Researcher: The target is a haloacid dehalogenase-like hydrolase from the FCB group, with this sequence: MIYFGDGETDIPCMKMVKQNGGYSIAVYNPSKKGKKDIAKKLISEDRVNFVCSADYKKSSDIYEVVTTILQKIKRDYDFDTLLQKHKNLAK

The starting design is an 88-residue minibinder: GPPSGRAINVIRFRAGGYYYDLIIPVDFDGESDEDPDEELSRARRRLRLLSDDEDAIERAIRMARNILEAARRLGIRAVILKPRVRRQ

The two are predicted to dock like this:
Amino acid sequence: MIYFGDGETDIPCMKMVKQNGGYSIAVYNPSKKGKKDIAKKLISEDRVNFVCSADYKKSSDIYEVVTTILQKIKRDYDFDTLLQKHKNLAK
Amino acid sequence: GPPSGRAINVIRFRAGGYYYDLIIPVDFDGESDEDPDEELSRARRRLRLLSDDEDAIERAIRMARNILEAARRLGIRAVILKPRVRRQ
Repeated sequence: MIYFGDGETDIPCMKMVKQNGGYSIAVYNPSKKGKKDIAKKLISEDRVNFVCSADYKKSSDIYEVVTTILQKIKRDYDFDTLLQKHKNLAK
Repeated sequence: GPPSGRAINVIRFRAGGYYYDLIIPVDFDGESDEDPDEELSRARRRLRLLSDDEDAIERAIRMARNILEAARRLGIRAVILKPRVRRQ
């Protein structure tokens, strides 16, 4: 699971996703005071995997994070697909 | 065990006393040429049936666009399911 949540109201859910081997992303509004500092604290406390700005005019953080996560998952899937192909030779 | 050929993206945020939820499954074991703009247009229309808050709707759509565009770049099929808006 890849979970994009509000950094103040979804913390227990985001931590649970991370603990179960998923990916949790706290998304914060950079125009609101103190939101970035709250998001930094979530990272330092190991409660989420990533923190992204929700600047809707410059939302490159979200794209970079989701691209990287999907690349990792796809590579793991392709790796295990290849492993399964080789295990099938033994049948 | 072996990895699933699927991953599920969940978008959840709060605006104006409401929760906005979008679910975006992606599939790695097939190829799709689905147009992100078609998926986003459908999701926007559905959200407008549930909410008058255009800023919140566009927030949800821009987050979903990032996911759909990342999936398309990687050749991964992605669709938007069941946009929801629920009172907090």

Where do they meet?

Modeller: The binder's first strand pairs with a target strand at Ile2 and Phe4. Its second helix lies against target Tyr56 and the helical face from Ile62 to Gln71, while a binder loop covers target Ile73, Lys74 and Tyr77. All structures and binding outcomes here are computed predictions, not measurements. Each round mutates the best binder so far, called the reference.

Researcher: The first round changes asparagine 66 to histidine, glutamate 69 to lysine and leucine 74 to phenylalanine. What happens?

Modeller: The asparagine rests on target Ile62 and Tyr63, the glutamate grazes Tyr63, and the leucine meets Leu70 and Gln71. Together the mutations are expected to reduce affinity. Histidine loses target Tyr63, and phenylalanine trades Leu70 for Thr67, so the rings may fit this helical face poorly.

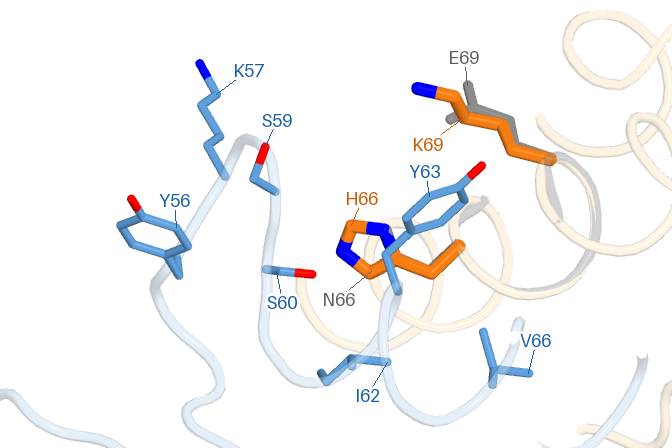
Asparagine 66 to histidine and glutamate 69 to lysine, with old side chains gray, new ones orange and target residues, including Ile62 and Tyr63, blue. Each close-up shows one of several predicted models, with close polar atoms joined by dashes; the description keeps to bonds found in a majority of the models.

Researcher: What about arginine 59 to asparagine with arginine 73 to aspartate?

Modeller: The first arginine has no steady partner, and the second brushes target Tyr63. Predicted affinity hardly changes, so the starting design stays. Aspartate gains a salt bridge to target Lys58 and a hydrogen bond to Tyr63, which may only repay the cost of shedding water.

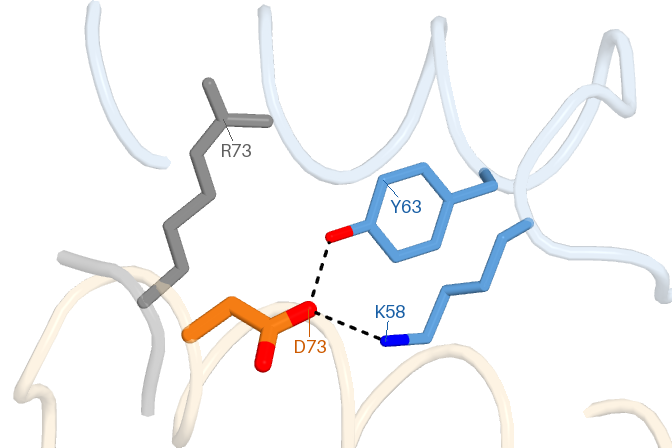
Arginine 73 to aspartate, with target Lys58 and Tyr63.

Researcher: And proline 3 to serine with asparagine 66 to isoleucine?

Modeller: The proline makes no lasting contact, while the asparagine lies on target Ile62 and Tyr63. This pair is predicted to stabilize the complex and becomes the reference. Isoleucine nestles against target Tyr56, Tyr63 and Val66, and binder Met63 gains target Phe4 and Tyr56. Serine only skims target Tyr77 and Asp80, so a nonpolar side chain on a nonpolar patch is the likelier cause, though neither mutation is tested alone.

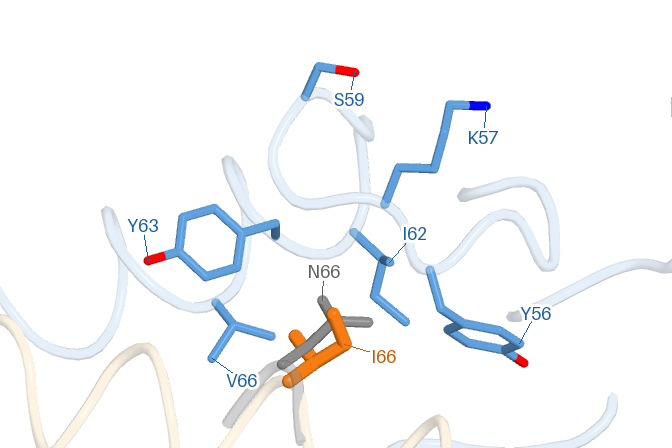
Asparagine 66 to isoleucine, with target Tyr56, Tyr63 and Val66.

Researcher: Next come isoleucine 66 to phenylalanine, leucine 74 to isoleucine and isoleucine 76 to tryptophan.

Modeller: Position 66 holds the patch just described, 74 touches target Leu70 and Gln71, and 76 touches Lys74. The variant is far inferior by the score. Phenylalanine exchanges target Val66 for Ile62, the new isoleucine loses Gln71, and tryptophan adds Leu70. The bulky rings may crowd the interface, but the blame cannot be apportioned.

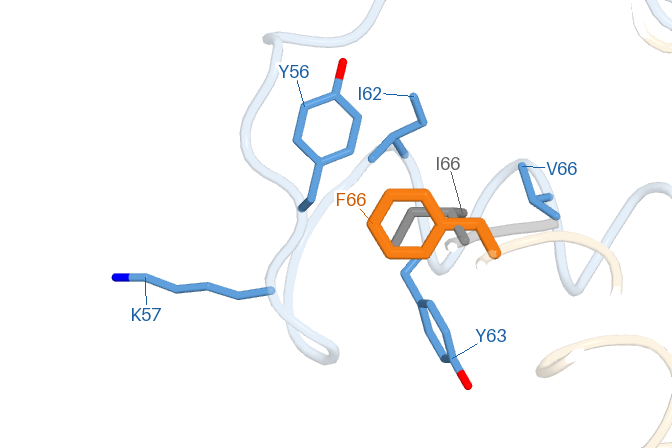
Isoleucine 66 to phenylalanine, with target Tyr56, Ile62, Tyr63 and Val66.

Researcher: How do alanine 7 to proline, arginine 62 to alanine and arginine 73 to glutamine fare?

Modeller: The originals touch target Ile73, Tyr56 and, faintly, Tyr63, respectively. The set is computed to be neutral and is not kept. Proline and alanine preserve their partners, and glutamine hydrogen-bonds to target Tyr63. Position 62 apparently needs little of arginine's length.

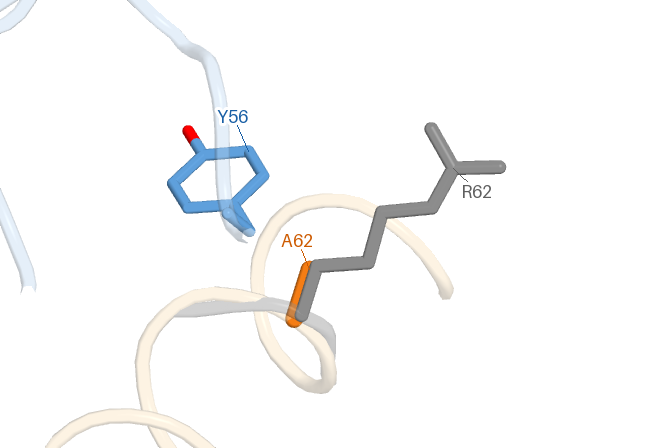
Arginine 62 to alanine, with target Tyr56.

Researcher: What of phenylalanine 13 to leucine and arginine 14 to valine?

Modeller: The phenylalanine has no regular target contact, and the arginine just reaches target Asp6 and Thr9. Expected affinity is about the same, and the reference stands. The replacements are equally peripheral, which may explain the tolerance.

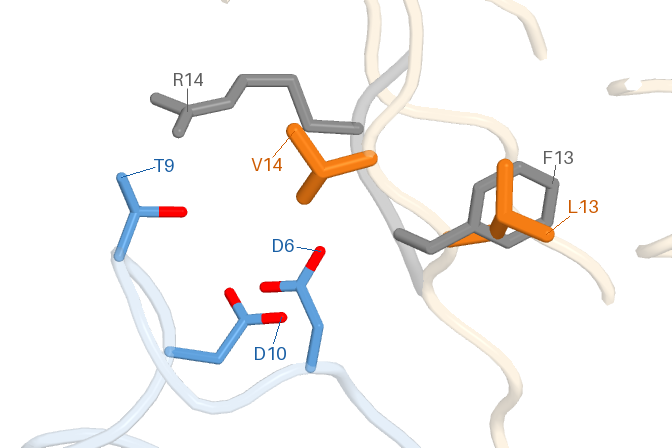
Arginine 14 to valine and phenylalanine 13 to leucine, with target Asp6, Thr9 and Asp10.

Researcher: Then serine 3 to glutamine and aspartate 29 to glutamate?

Modeller: The serine grazes target Tyr77 and Asp80, and the aspartate leans on Tyr77. By the score this is a tie, so neither carries forward. Glutamine remains marginal, and glutamate adds a hydrogen bond to target Tyr77, perhaps worth little in competition with water.

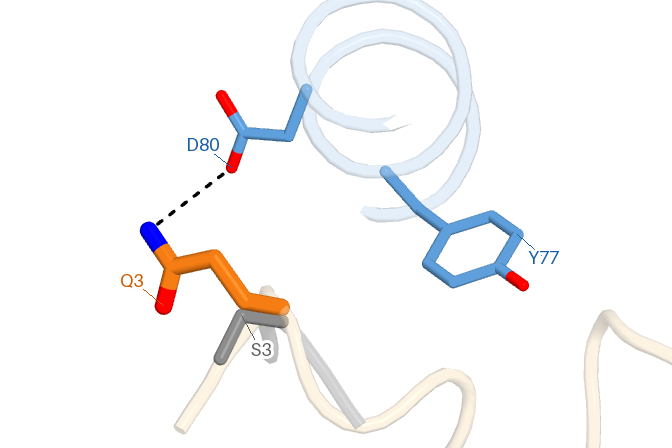
Serine 3 to glutamine, with target Tyr77 and Asp80.

Researcher: What follows from phenylalanine 28 to arginine with aspartate 29 to asparagine?

Modeller: The ring covers target Ile73, Lys74 and Tyr77, with the aspartate also on Tyr77. These mutations are predicted to destabilize the complex. Neither new residue holds a contact, the binder shifts, and its strand pairing rearranges. Putting a charge in place of the ring plausibly removes a hydrophobic anchor.

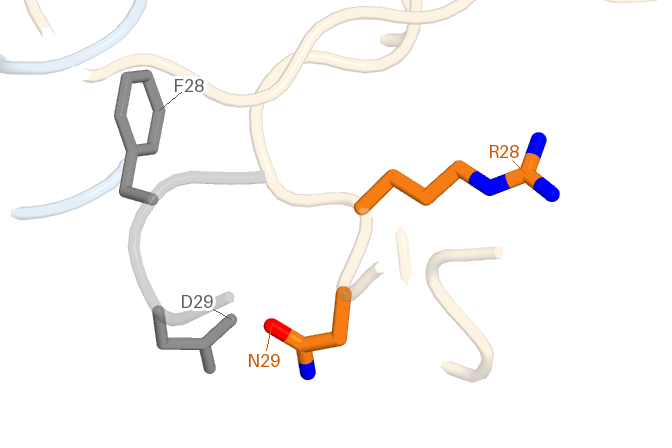
Phenylalanine 28 to arginine and aspartate 29 to asparagine, with the old binder overlaid on the new pose and no target residue near enough to draw.

Researcher: And phenylalanine 13 to tyrosine with isoleucine 67 to tyrosine?

Modeller: Of the originals, only the isoleucine has a steady partner, target Phe4. The change is computed to be unfavorable. Binder Tyr67 meets target Ile2 and Leu70 instead, and binder Ile8 loses its backbone hydrogen bond to target Ile2. The larger side chain may pry at the paired strands.

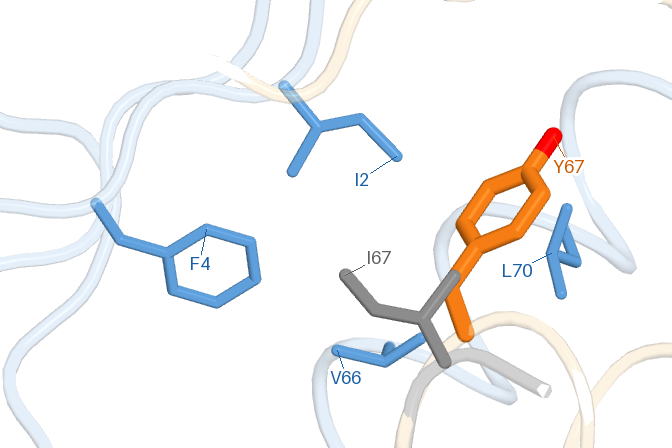
Isoleucine 67 to tyrosine, with target Ile2, Phe4, Val66 and Leu70.

Researcher: How about arginine 59 to leucine, paired with isoleucine 66 to phenylalanine?

Modeller: The arginine brushes target Tyr56, and the isoleucine spans Tyr56, Tyr63 and Val66. Reduced affinity is expected. Leucine makes only glancing contacts, while phenylalanine settles on target Ile62 and Tyr63. Both variants with this ring lose its contact with target Val66, suggesting that an aliphatic shape fits better.

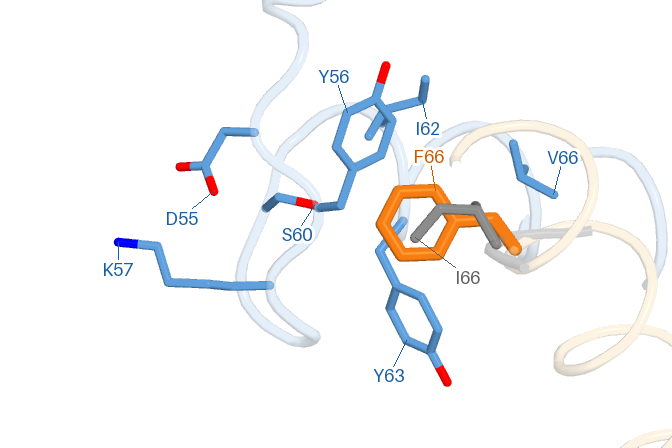
Isoleucine 66 to phenylalanine, among target Tyr56, Ile62, Tyr63 and Val66.

Researcher: What do isoleucine 8 to valine and isoleucine 67 to aspartate do?

Modeller: The first bonds through its backbone to target Ile2, and the second sits against Phe4. The result is inferior by the score. Both contacts survive, so they explain little, but placing a carboxylate against a nonpolar ring probably carries a desolvation cost.

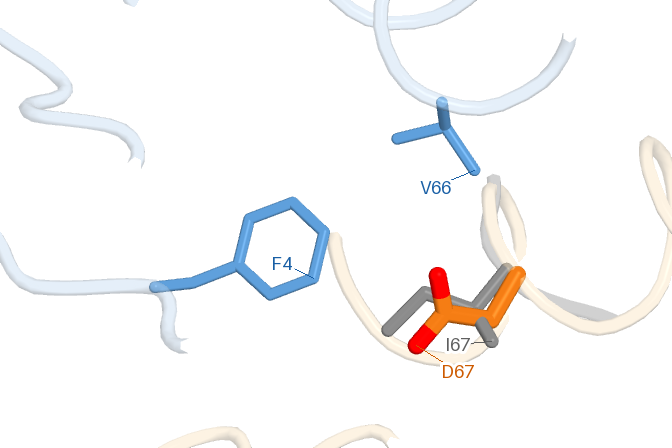
Isoleucine 67 to aspartate, with target Phe4 and Val66.

Researcher: Next are valine 26 to isoleucine, phenylalanine 28 to leucine and glutamate 54 to proline.

Modeller: The valine skims target Leu70, the phenylalanine covers Ile73, Lys74 and Tyr77, and the glutamate has no stable partner. The trio is expected to enhance affinity and becomes the reference. Leucine keeps the ring's partners, isoleucine also grazes target Ile73, and proline stays out of contact. The fit may be subtly closer, but the contacts do not single out a cause.

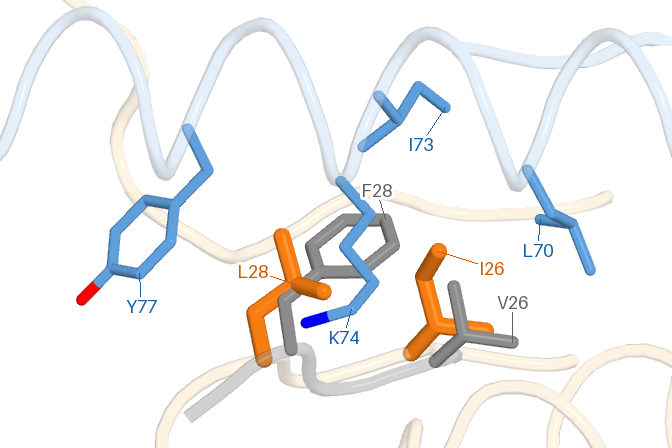
Phenylalanine 28 to leucine and valine 26 to isoleucine, with target Leu70, Ile73, Lys74 and Tyr77.

Researcher: And leucine 28 to glutamine alone?

Modeller: That leucine lies across target Ile73, Lys74 and Tyr77. Replacing it is predicted to destabilize the complex severely. Glutamine keeps the latter two but loses target Ile73, and the strand pairing slips, with binder Arg12 replacing binder Ile8 opposite target Ile2. Since the side chains are similar in size, hydrophobic character is probably what matters here.

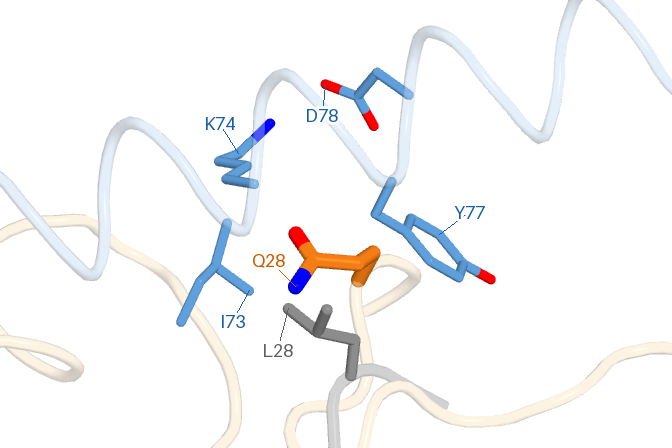
Leucine 28 to glutamine, with target Ile73, Lys74 and Tyr77.

Researcher: What about isoleucine 8 to valine with methionine 63 to phenylalanine?

Modeller: The isoleucine pairs with target Ile2, and the methionine fits among Phe4, Tyr56 and Ile62. This combination is computed to be unfavorable. Phenylalanine loses target Ile62, and the binder strand gives up backbone bonds at positions 8 and 10. A rigid ring may fit less well than flexible methionine, although the valine could contribute.

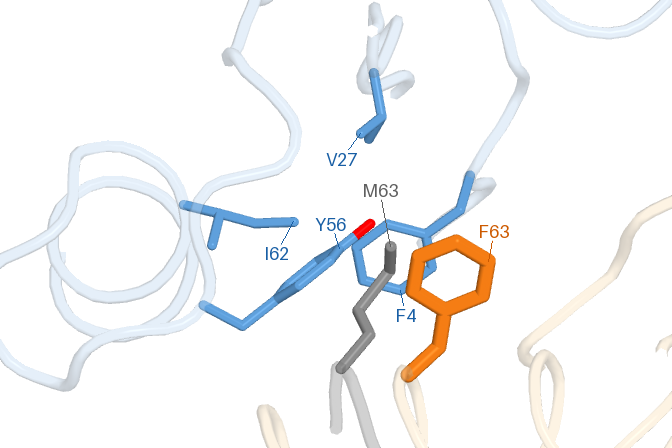
Methionine 63 to phenylalanine, with target Phe4, Val27, Tyr56 and Ile62.

Researcher: Then arginine 62 to isoleucine and isoleucine 66 to valine?

Modeller: Both originals touch target Tyr56, and position 66 now also meets Ile62, Tyr63 and Val66. Predicted stability is essentially unchanged, so the reference remains. The replacements keep all those partners, suggesting that a smaller branched side chain suffices at 66.

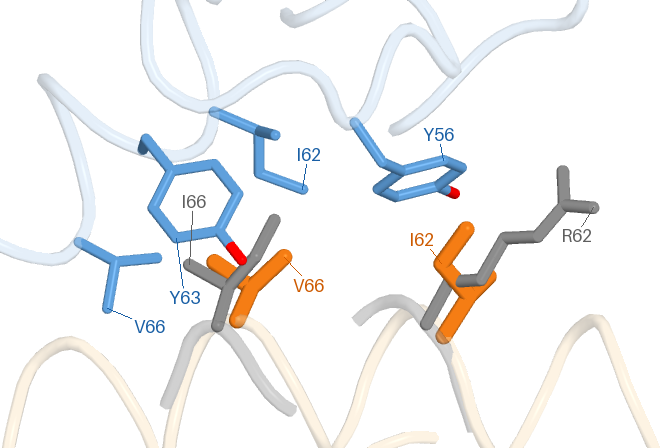
Isoleucine 66 to valine and arginine 62 to isoleucine, with target Tyr56, Ile62, Tyr63 and Val66.

Researcher: How does asparagine 9 to valine fare?

Modeller: The asparagine rests against target Ile2. The mutant is superior by the score and becomes the reference. Valine contacts both target Ile2 and Phe4. Farther along, binder Arg14 gains a salt bridge to target Glu8 and binder Tyr19 hydrogen-bonds to target Thr9, though binder Arg12 loses its bridge to target Asp10. Valine favors strand geometry and suits nonpolar neighbors, which likely accounts for the gain.

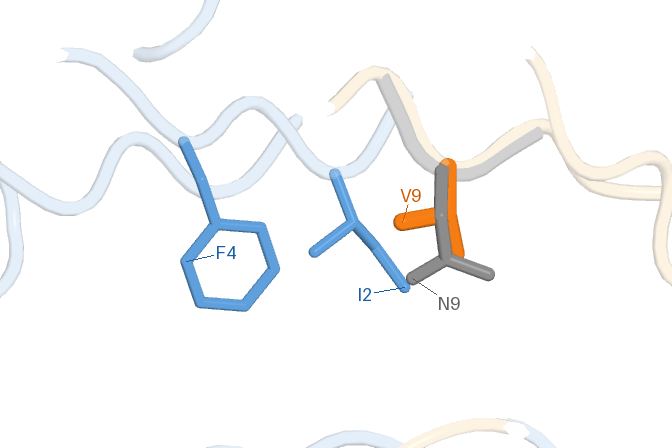
Asparagine 9 to valine, with target Ile2 and Phe4.

Researcher: And alanine 7 to valine with arginine 12 to tyrosine?

Modeller: The alanine grazes target Ile73, while the arginine lies on Tyr3, hydrogen-bonds to it and pairs with the Phe4 backbone. The mutations are expected to reduce affinity. Valine gains packing against target Ile2 and Ile73, but tyrosine loses the hydrogen bond to Tyr3, and binder Arg14 loses its salt bridges to target Asp6 and Glu8. Those polar losses may outweigh the added packing.

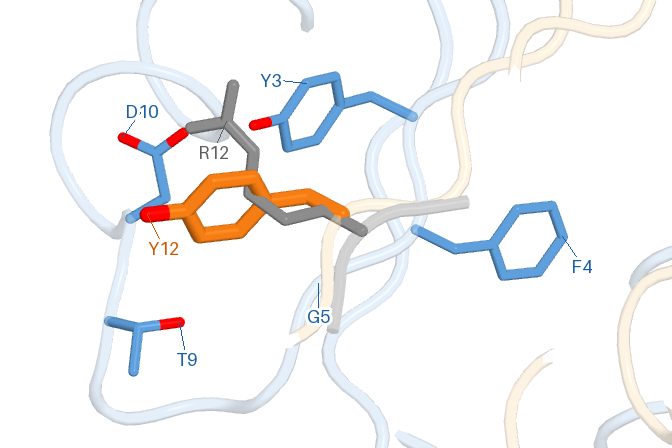
Arginine 12 to tyrosine, with target Tyr3, Phe4, Thr9 and Asp10.

Researcher: What of serine 3 to asparagine and isoleucine 76 to glutamine?

Modeller: The serine now sits on target Tyr77, and the isoleucine on Lys74. A destabilized complex is predicted. Both contacts fade, and binder Tyr19 loses its hydrogen bonds to target Thr9. Glutamine may be a poorer partner for the lysine's hydrocarbon stem.

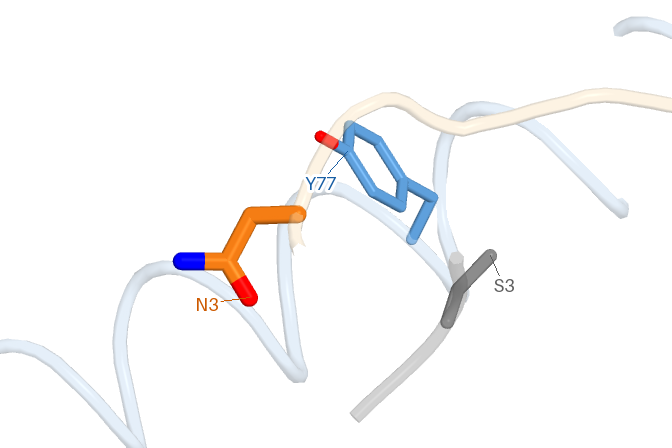
Serine 3 to asparagine beside target Tyr77, with the old binder overlaid on the new pose.

Researcher: Which design is best overall?

Modeller: The one combining proline 3 to serine, asparagine 9 to valine, valine 26 to isoleucine, phenylalanine 28 to leucine, glutamate 54 to proline and asparagine 66 to isoleucine. It is far superior to the start by the score, and its interface is confidently predicted.

Its sequence is: GPSSGRAIVVIRFRAGGYYYDLIIPIDLDGESDEDPDEELSRARRRLRLLSDDPDAIERAIRMARIILEAARRLGIRAVILKPRVRRQ

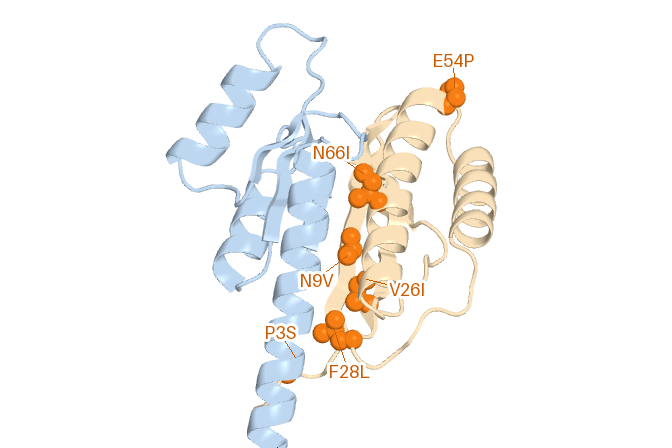
The final complex, with the target pale blue, the binder pale orange and side chains that differ from the start as orange spheres.

Researcher: So what does this target want from a binder?

Modeller: The predictions favor a strand whose backbone at positions 8, 10 and 12 pairs with target Ile2 and Phe4, with valine at 9 covering their side chains. Beside it, they favor polar partners: binder Arg12 for target Tyr3, binder Arg14 for target Asp6 and Glu8, and binder Tyr19 for target Thr9, although position 14 tolerates valine in an earlier design.

On the helical face, they favor a hydrophobic residue such as leucine at binder position 28, methionine at 63, isoleucine or valine at 66, and aliphatic residues at 67, 74 and 76. They disfavor a polar side chain at 28 most clearly. On the less direct evidence of combined mutations, they also argue against rings at 63, 66, 67, 74 and 76, a charge at 67 and a polar residue at 76.